The site on this Myb-like domain-containing protein from Emiliania huxleyi poses a mixed chemical problem. It spans helical surface and a short glycine-proline loop, with hydrophobic side chains lying among several arginines. An antibody Fv has to cover the nonpolar parts without stranding charged or hydrogen-bonding groups away from water.

The target sequence is: MSWSAEEDEVIVTAVRELGPRWCAVAARLPSRTDQAIRNRWNRLQQRARVQARQAHNMQAMMHSAAGLVGGIGQPGLHT

The starting Fv is: VH: QVQLKQSGPGLVQPSQSLSITCTVSGFSLSDYAFHWVRQSPGKGLEWLGVIFIKGSTEYNTPFTSRLSINKDNSKSQVFFKMNSLQSNDTAIYYCAREYPTLYIYTDYWGQGTLVTVSA VL: DILLTQSPVILSVSPGERVSFSCRASQSIDDFLHWYQQRTNGSPRLLIKYASELSSGIPSRFSGSGSGTDFTLSINSVESEDIADYYCQQIYSYPRTFGAGTKLELK

Structure prediction before any mutation:
């Protein structure tokens, strides 16, 4: 059974408000088990960290490229 | 300008209570969770508990009967209270800020409060 | 509770040397591990998030690797300001737990 964006938002909001108390979170998602909710939370956390890591790496790469000496400014020169 | 400023050091008699206030500035207290951690020679760094945005708490099991964490958003203060202190509770106590998103870490810590329980 | 075992207890190195710190978890914690630096009389300072991501403002000579149970923090060229205690922390489950630390000192 796939997870909807609405269900994901319920999990994120509940953990923010109540902490990772899976019984209490499950009361907001009666069609899902405590274990399924915990597993989905872990996947959401990992996805968010990967996205943040990718954005950070892109900015670091752009700053290195922008640091070229003189007027050369060629992107491939520093990657 | 994010700051977590803890109330000063304390000398506590055995069986007495410890109270520490963590006063925050540079951000809204209502947007963050706060952890308490202590550091002692005997047990090193030890997580004590957390208070979440809406005021619910989670405590490390050995402390559930004697630890209370509260906050007052209007005063930008987080309160730590622990009862029935003994000599092995001598430690430096820290508050730490956690942004409660899916990307979880404690980025700012208070300066620490040395608490000495007299023998 | 998840036990984190750090080794060695003390690292003695000369400036400019590469050094590595070990942290082992008693069960898999995926990459839910942070590293902290603590200088004498200072508060813990977040160095590495989620095993491998540098925290804001941390010099690039620091790096982290690992997942599951075995984790490594490295400094590729030690500087005098790096003299401190280093701790790992798991955030996989509550209670959050820390390793006992590794002391870095200069020869």
């Amino acid at each position: 059974m796939s997870w909807s964006a609405e269900e994901d938002e319920v999990i994120v909001t509940a953990v923010r408000e109540l902490g990772p108390r899976w019984c209490a979170v499950a009361a907001r998602l009666p069609s899902r088990t405590d274990q399924a909710i915990r597993n989905r939370w872990n996947r959401l956390q990992q996805r968010a960290r990967v996205q943040a890591r990718q954005a950070h790496n892109m900015q670091a790469m752009m700053h290195s490229a922008a640091g070229l000496v003189g007027g050369i400014g060629q992107p491939g020169l520093h990657t | 300008q994010v700051q977590l400023k803890q109330s000063g050091p304390g000398l506590v008699q055995p069986s007495q209570s410890l109270s520490i206030t963590c006063t925050v500035s540079g951000f809204s207290l209502s947007d963050y969770a706060f952890h308490w951690v202590r550091q002692s020679p005997g047990k090193g760094l030890e997580w004590l508990g957390v208070i979440f945005i809406k005021g619910s708490t989670e405590y490390n099991t050995p402390f559930t009967s004697r630890l209370s964490i509260n906050k007052d958003n209007s005063k930008s203060q987080v309160f730590f209270k622990m009862n029935s202190l003994q000599s092995n509770d001598t430690a430096i106590y820290y508050c730490a800020r956690e942004y409660p998103t899916l990307y979880i870490y404690t980025d700012y810590w208070g300066q620490g409060t040395l608490v000495t329980v007299s023998a | 509770d998840i036990l984190l075992t750090q080794s060695p207890v003390i690292l003695s190195v000369s400036p400019g040397e590469r050094v590595s710190f070990s942290c082992r978890a008693s069960q898999s914690i995926d990459d839910f591990l942070h590293w902290y630096q603590q200088r004498t009389n200072g508060s813990p300072r977040l160095l590495i998030k989620y095993a491998s991501e540098l925290s804001s403002g941390i010099p690039s000579r620091f790096s982290g690797s690992g997942s599951g149970t075995d984790f490594t923090l490295s400094i590729n060229s030690v500087e005098s300001e790096d003299i401190a205690d280093y701790y790992c922390q798991q955030i996989y489950s509550y209670p959050r737990t820390f390793g006992a630390g590794t002391k870095l000192e200069l020869k």

Numbering runs sequentially along each chain, not by an antibody scheme. The structures here are predictions, and every binding outcome is inferred from them rather than measured.

At the start, CDR-H2 lies along target Arg16 to Arg21, CDR-H3 meets the helical face around target Trp41, and VL offers acidic side chains to target Arg49 and Arg53. Each trial is compared with the parent, the best design up to that point.

## Trial 1: VH 52 and 101

With VH F52I and T101M, predicted binding is weaker. In the parent, VH Phe52 of CDR-H2 rests on target Leu18, Gly19 and Pro20, while VH Thr101 of CDR-H3 only grazes target Trp41. The variant cannot be placed reliably, so its contacts are unknown. Branched isoleucine may cover the loop less well than a flat ring, but the methionine could also be responsible.

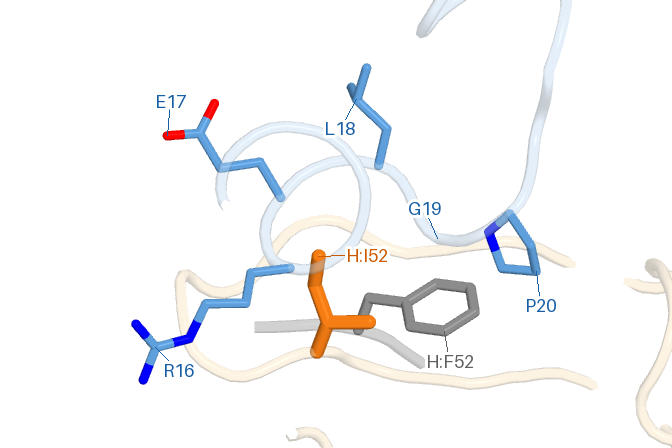
VH F52I beside target Arg16 to Pro20, with the old side chain gray, the new one orange and target residues blue. Here and below, any dashes link polar atoms that lie close in one sampled model; the text goes by what most predictions agree on, which may be fewer bonds.

## Trial 2: VH 52 and 98

VH F52W and E98F together leave predicted binding about the same. VH Trp52 covers the same loop residues as the phenylalanine, and VH position 98 in CDR-H3 has no stable target contact in either form. A backbone hydrogen bond from VL Tyr50 to target Arg53 disappears. The larger ring seems to fit, but the parent stays.

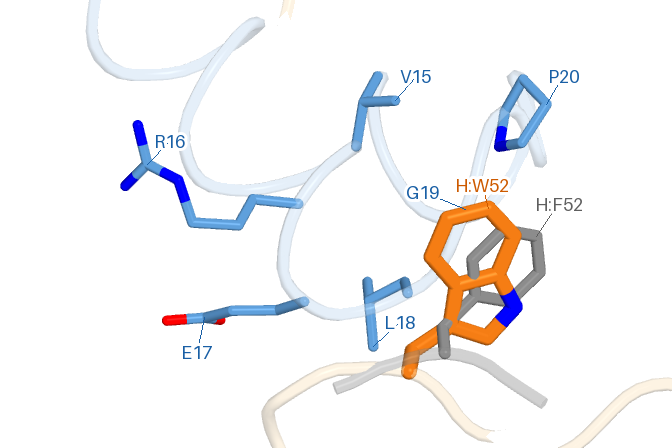
VH F52W beside target Val15 to Pro20.

## Trial 3: VL 94

VL Y94F is predicted to impair binding. VL Tyr94 of CDR-L3 sits against target Pro20, and with phenylalanine the complex has no dependable pose. Only the hydroxyl is removed, so it presumably matters, although the parent's contacts show no target hydrogen bond that would explain why.

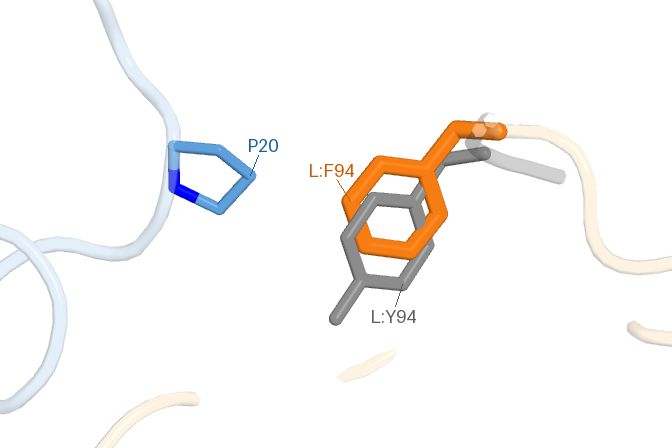
VL Y94F beside target Pro20.

## Trial 4: VH 52 and 53

Predicted binding is stronger with VH F52W and I53T. The tryptophan again covers target Leu18 to Pro20. Where VH Ile53 simply leaned on target Arg16, threonine keeps that contact and hydrogen-bonds to the arginine's backbone through both its hydroxyl and its own main chain. VH Ser56 loses its bond to the target Leu18 backbone.

Since the pair containing Trp52 in trial 2 was neutral, threonine is the likelier source of the gain, though it is not tested alone. Both substitutions are carried forward.

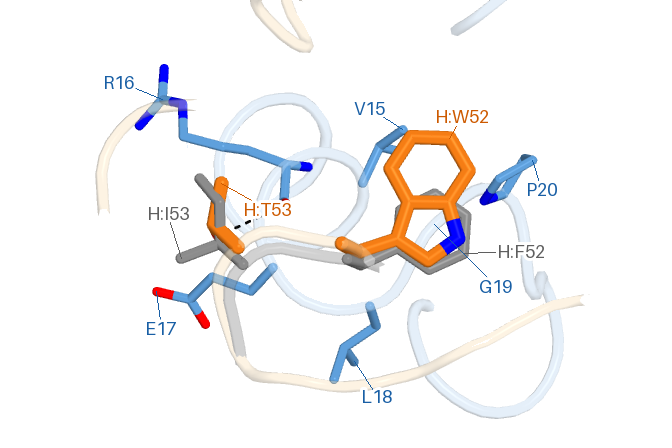
VH F52W and I53T beside target Val15 to Pro20.

## Trial 5: VH 54 and 56

The CDR-H2 pair VH K54L and S56A is predicted to improve binding. VH Leu54 lies against target Glu17 as the lysine did, and adds a main-chain hydrogen bond to it. VH Ala56 keeps the serine's contact with target Leu18, while VH Thr57 loses its backbone bond to target Arg21.

The lysine made no salt bridge and the serine had already lost its hydrogen bond, so nonpolar replacements plausibly sacrifice little. Their contributions cannot be separated, and both enter the parent.

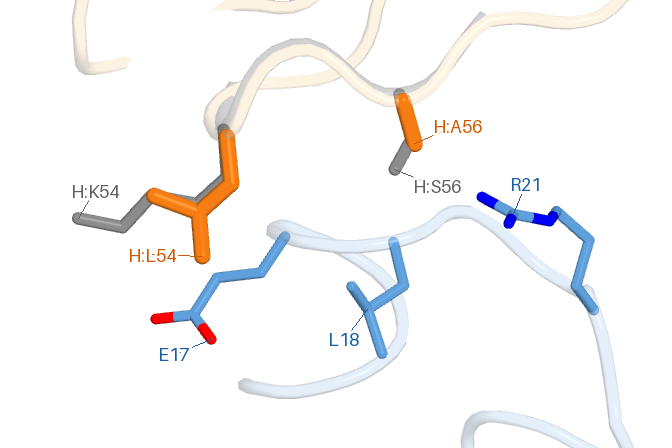
VH K54L and S56A beside target Glu17, Leu18 and Arg21.

## Trial 6: VH 52

VH W52S makes predicted binding much weaker. The indole that covered target Leu18, Gly19 and Pro20 is gone, and no convincing pose remains. Glycine leaves the loop backbone exposed and proline offers a ring to stack against, a surface that a small polar serine probably cannot cover.

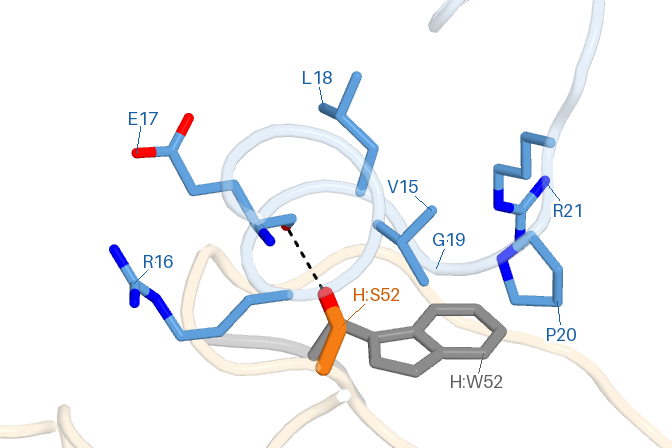
VH W52S beside target Val15 to Arg21.

## Trial 7: VH 54

Predicted binding weakens with VH L54F. Phenylalanine keeps both the packing against target Glu17 and the main-chain hydrogen bond, so the contacts do not explain the loss. A rigid ring may simply fit here less comfortably than leucine.

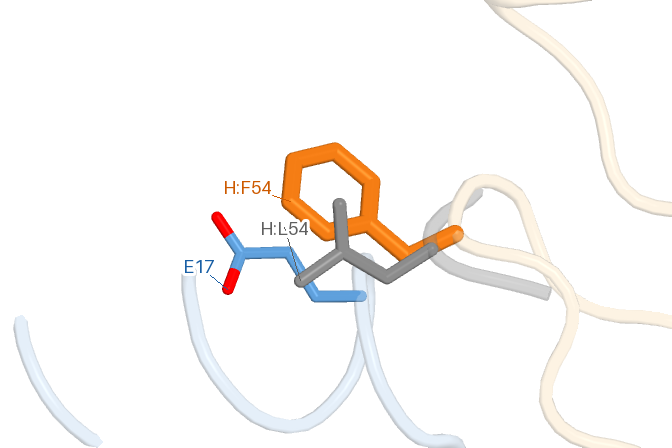
VH L54F beside target Glu17.

## Trial 8: VH 100

VH P100F, in CDR-H3, gives stronger predicted binding. The proline lay against target Arg16, whereas the phenylalanine reaches target Val15. VH Ala56 also picks up target Arg21, and VH Thr53 loses its main-chain bond to target Arg16. Covering the hydrophobic valine with a ring is a plausible source of the gain, though removing proline may also relax the loop. Phe100 joins the parent.

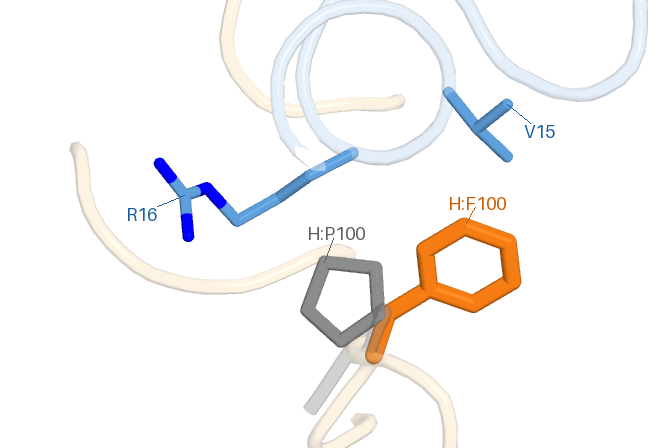
VH P100F beside target Val15 and Arg16.

## Trial 9: VH 104

VH I104D is predicted to impair binding. VH Ile104 of CDR-H3 brushes target Trp41 and Gln45; aspartate retains only the faint glutamine contact, and VH Ala56 loses target Arg21. The carboxylate finds no salt bridge, so it may pay for partial burial with nothing in return.

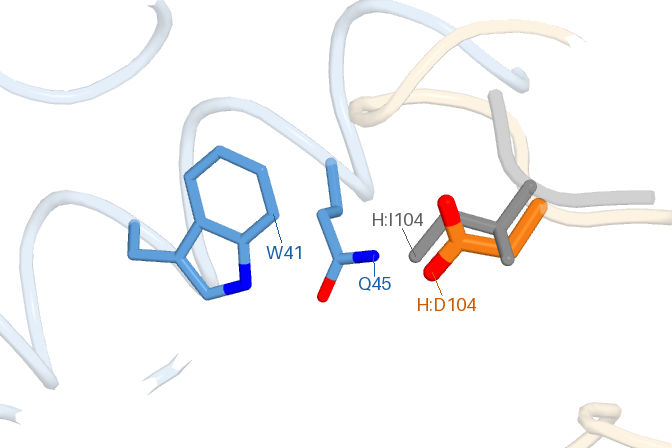
VH I104D beside target Trp41 and Gln45.

## Trial 10: VL 94

With VL Y94M, predicted binding is weaker. The tyrosine now only skims target Pro20, but methionine makes no lasting contact at all, and VH Ala56 comes away from target Leu18 and Arg21. As phenylalanine also fell short, hydrophobicity alone seems insufficient. The whole phenol may help seat the neighboring CDR-H2.

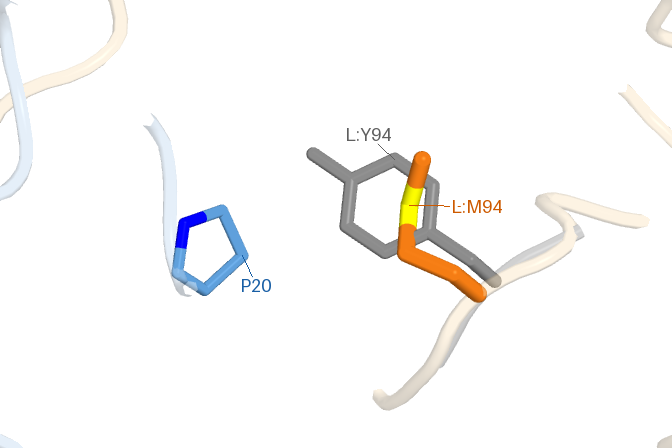
VL Y94M beside target Pro20.

## Trial 11: VH 53 and 100

Combining VH T53K with F100P makes predicted binding far weaker. Lysine lies against target Arg16 without the threonine's hydrogen bond to its backbone. Proline gains a backbone bond to that arginine but gives up target Val15. Packing is also lost between VH Ala56 and target Arg21, VH Tyr103 and target Ala52, and VL Asp31 and target Arg49.

Reversing trial 8 probably accounts for some of the loss, and a positive charge beside arginine may add to it.

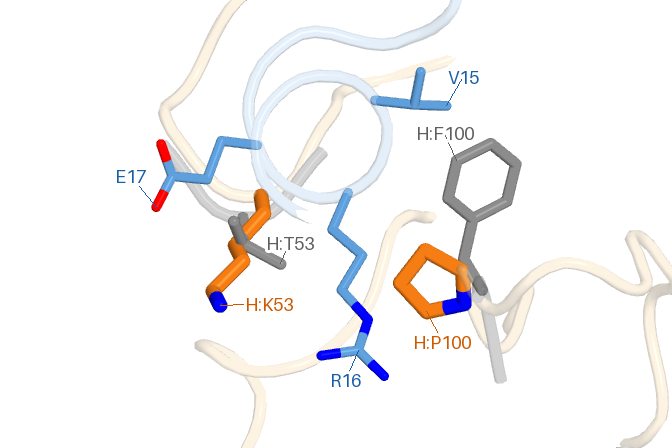
VH T53K and F100P beside target Val15, Arg16 and Glu17.

## Trial 12: VH 52 and VL 56

VH W52Y with VL S56D is predicted to impair binding. Tyrosine covers the same target residues, Leu18 to Pro20, although VH Ala56 loses target Arg21. VL position 56 in CDR-L2 has no persistent target contact before or after. That points tentatively to the smaller ring, though an indirect effect of the aspartate remains possible.

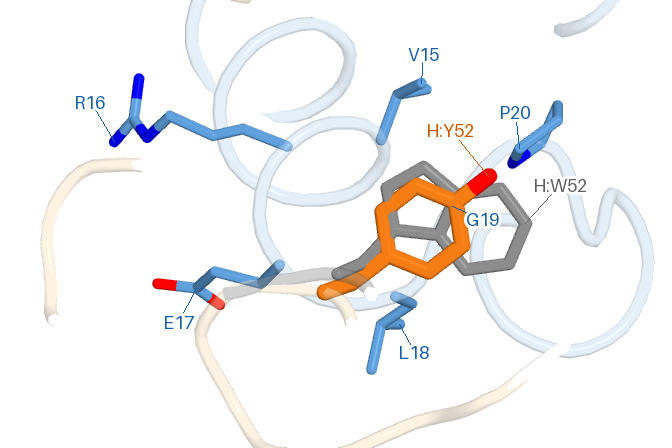
VH W52Y beside target Val15 to Pro20.

## Trial 13: VL 49 and 94

Predicted binding is much weaker with VL K49I and Y94E. Framework VL Lys49 loses a glancing contact with target His78, and VL Glu94 loses the tyrosine's light touch on target Pro20. VH Glu58 gains packing with target Arg21, as does VH Phe100 with target Trp41, but VH Ala56 leaves target Leu18 and Arg21, just as with methionine at VL 94. This fits a supporting role for the tyrosine, though the framework substitution may share the blame.

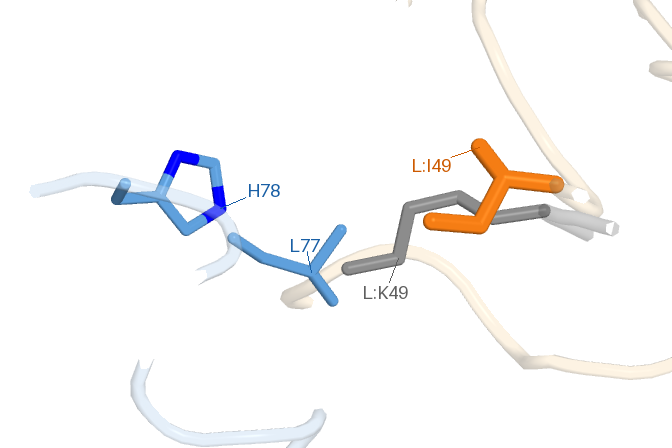
VL K49I beside target Leu77 and His78.

## Trial 14: VH 52 and 53

VH W52Y and T53R are predicted to impair binding severely. Tyrosine still covers the target loop. Arginine packs against target Arg16 and Glu17, but forfeits the threonine's hydrogen bond and brings its charge close to that of target Arg16. The loss exceeds that of trial 12, which also carried Tyr52, suggesting that the arginine is costly, as lysine may have been.

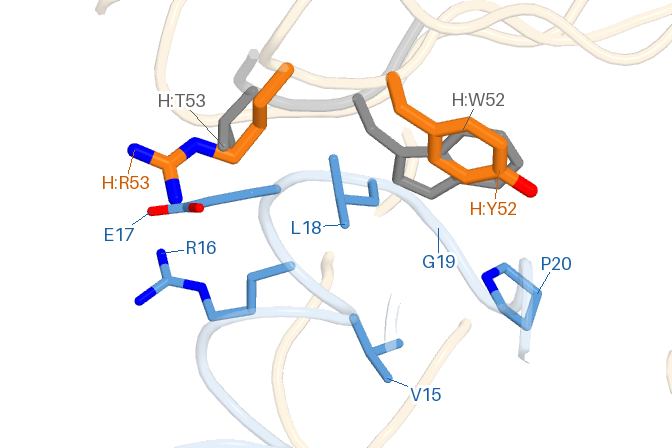
VH W52Y and T53R beside target Val15 to Pro20.

## Trial 15: VH 99 and 105

Predicted binding is essentially unchanged by VH Y99F and Y105E, both in CDR-H3. VH position 99 does not engage the target in either form, and glutamate at VH 105 drops only marginal contacts with target His78 and Thr79. These touches on the target's tail appear to count for little, and the parent is retained.

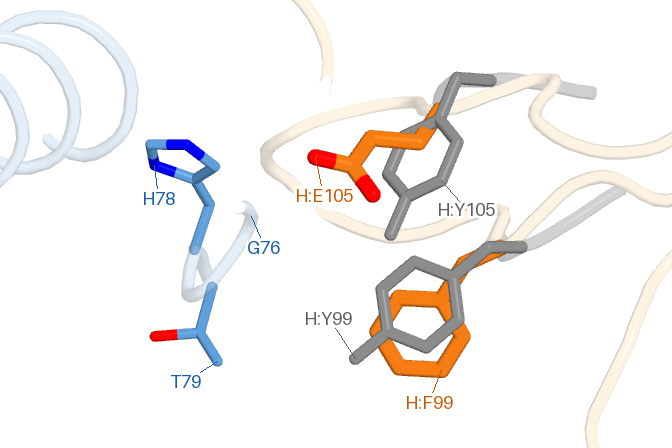
VH Y99F and Y105E with target Gly76, His78 and Thr79.

## Trial 16: VH 33 and 58

With VH A33L and E58D, predicted binding is stronger. In CDR-H1, leucine reaches target Arg16, which alanine did not. VH Glu58 of CDR-H2 formed a salt bridge with target Arg21 at the start but no longer holds it in the parent; the shorter aspartate restores it.

The pose also shifts. VH Trp52 extends onto target Val15 and Arg16, VH Thr53 regains its main-chain bond to target Arg16, and VH Ala56 leaves target Leu18. The gain may owe as much to this reseating as to either side chain, and both substitutions are kept.

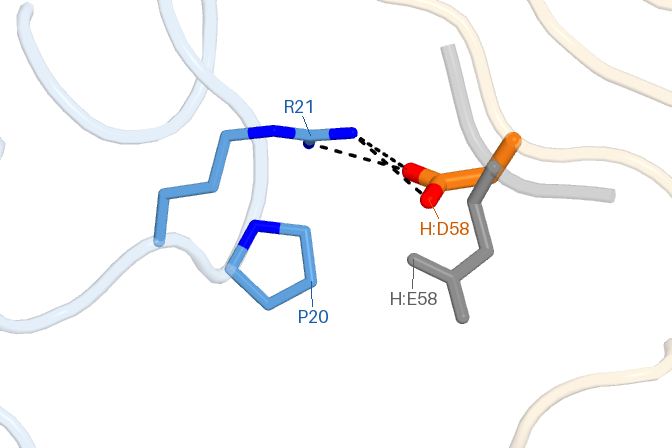
VH E58D beside target Pro20 and Arg21.

## What the target wants

The best design comes from trial 16 and carries VH A33L, F52W, I53T, K54L, S56A, E58D and P100F, with VL unchanged. Its predicted binding is much stronger than that of the start, although confidence in the modelled interface is only moderate.

Its sequence is: VH: QVQLKQSGPGLVQPSQSLSITCTVSGFSLSDYLFHWVRQSPGKGLEWLGVIWTLGATDYNTPFTSRLSINKDNSKSQVFFKMNSLQSNDTAIYYCAREYFTLYIYTDYWGQGTLVTVSA VL: DILLTQSPVILSVSPGERVSFSCRASQSIDDFLHWYQQRTNGSPRLLIKYASELSSGIPSRFSGSGSGTDFTLSINSVESEDIADYYCQQIYSYPRTFGAGTKLELK

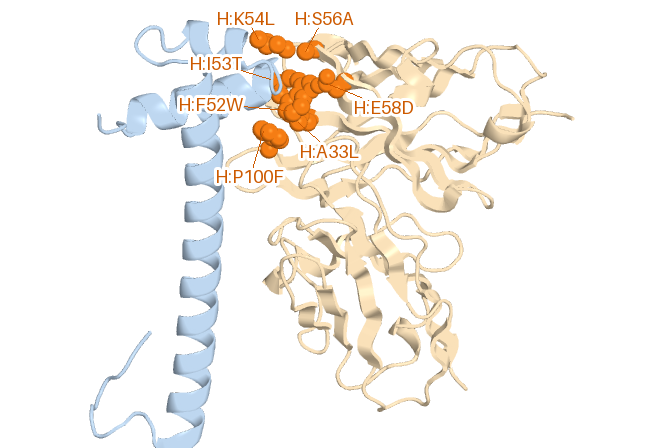
The whole final complex, with the target pale blue, the binder pale orange and side chains that differ from the start as orange spheres.

The predictions favor a close fit to target Val15 through Arg21. That means a broad aromatic, preferably tryptophan, at VH 52 over the glycine-proline loop, and phenylalanine at VH 100 against target Val15 and Trp41. Threonine at VH 53 and leucine at VH 54 suit hydrogen bonding to the backbone of target Arg16 and Glu17. Leucine at VH 33, alanine at VH 56 and aspartate at VH 58, which pairs with target Arg21, are each supported only as part of a paired substitution.

On the helical face, VH Leu102 packs among target Val12, Trp41, Leu44, Gln45 and Ala48. VH Tyr103 and VL Tyr50 lie against target Arg49, and VL Asp31 forms salt bridges with target Arg49 and Arg53. These positions are never varied, so their importance is inferred from contacts alone.

The predictions disfavor a small polar residue at VH 52, a long positive side chain at VH 53, phenylalanine at VH 54, proline at VH 100 and aspartate at VH 104. They also favor keeping VL Tyr94, however slight its direct contact looks. Despite all the arginines on this target, an acid appears useful only where it can actually reach one.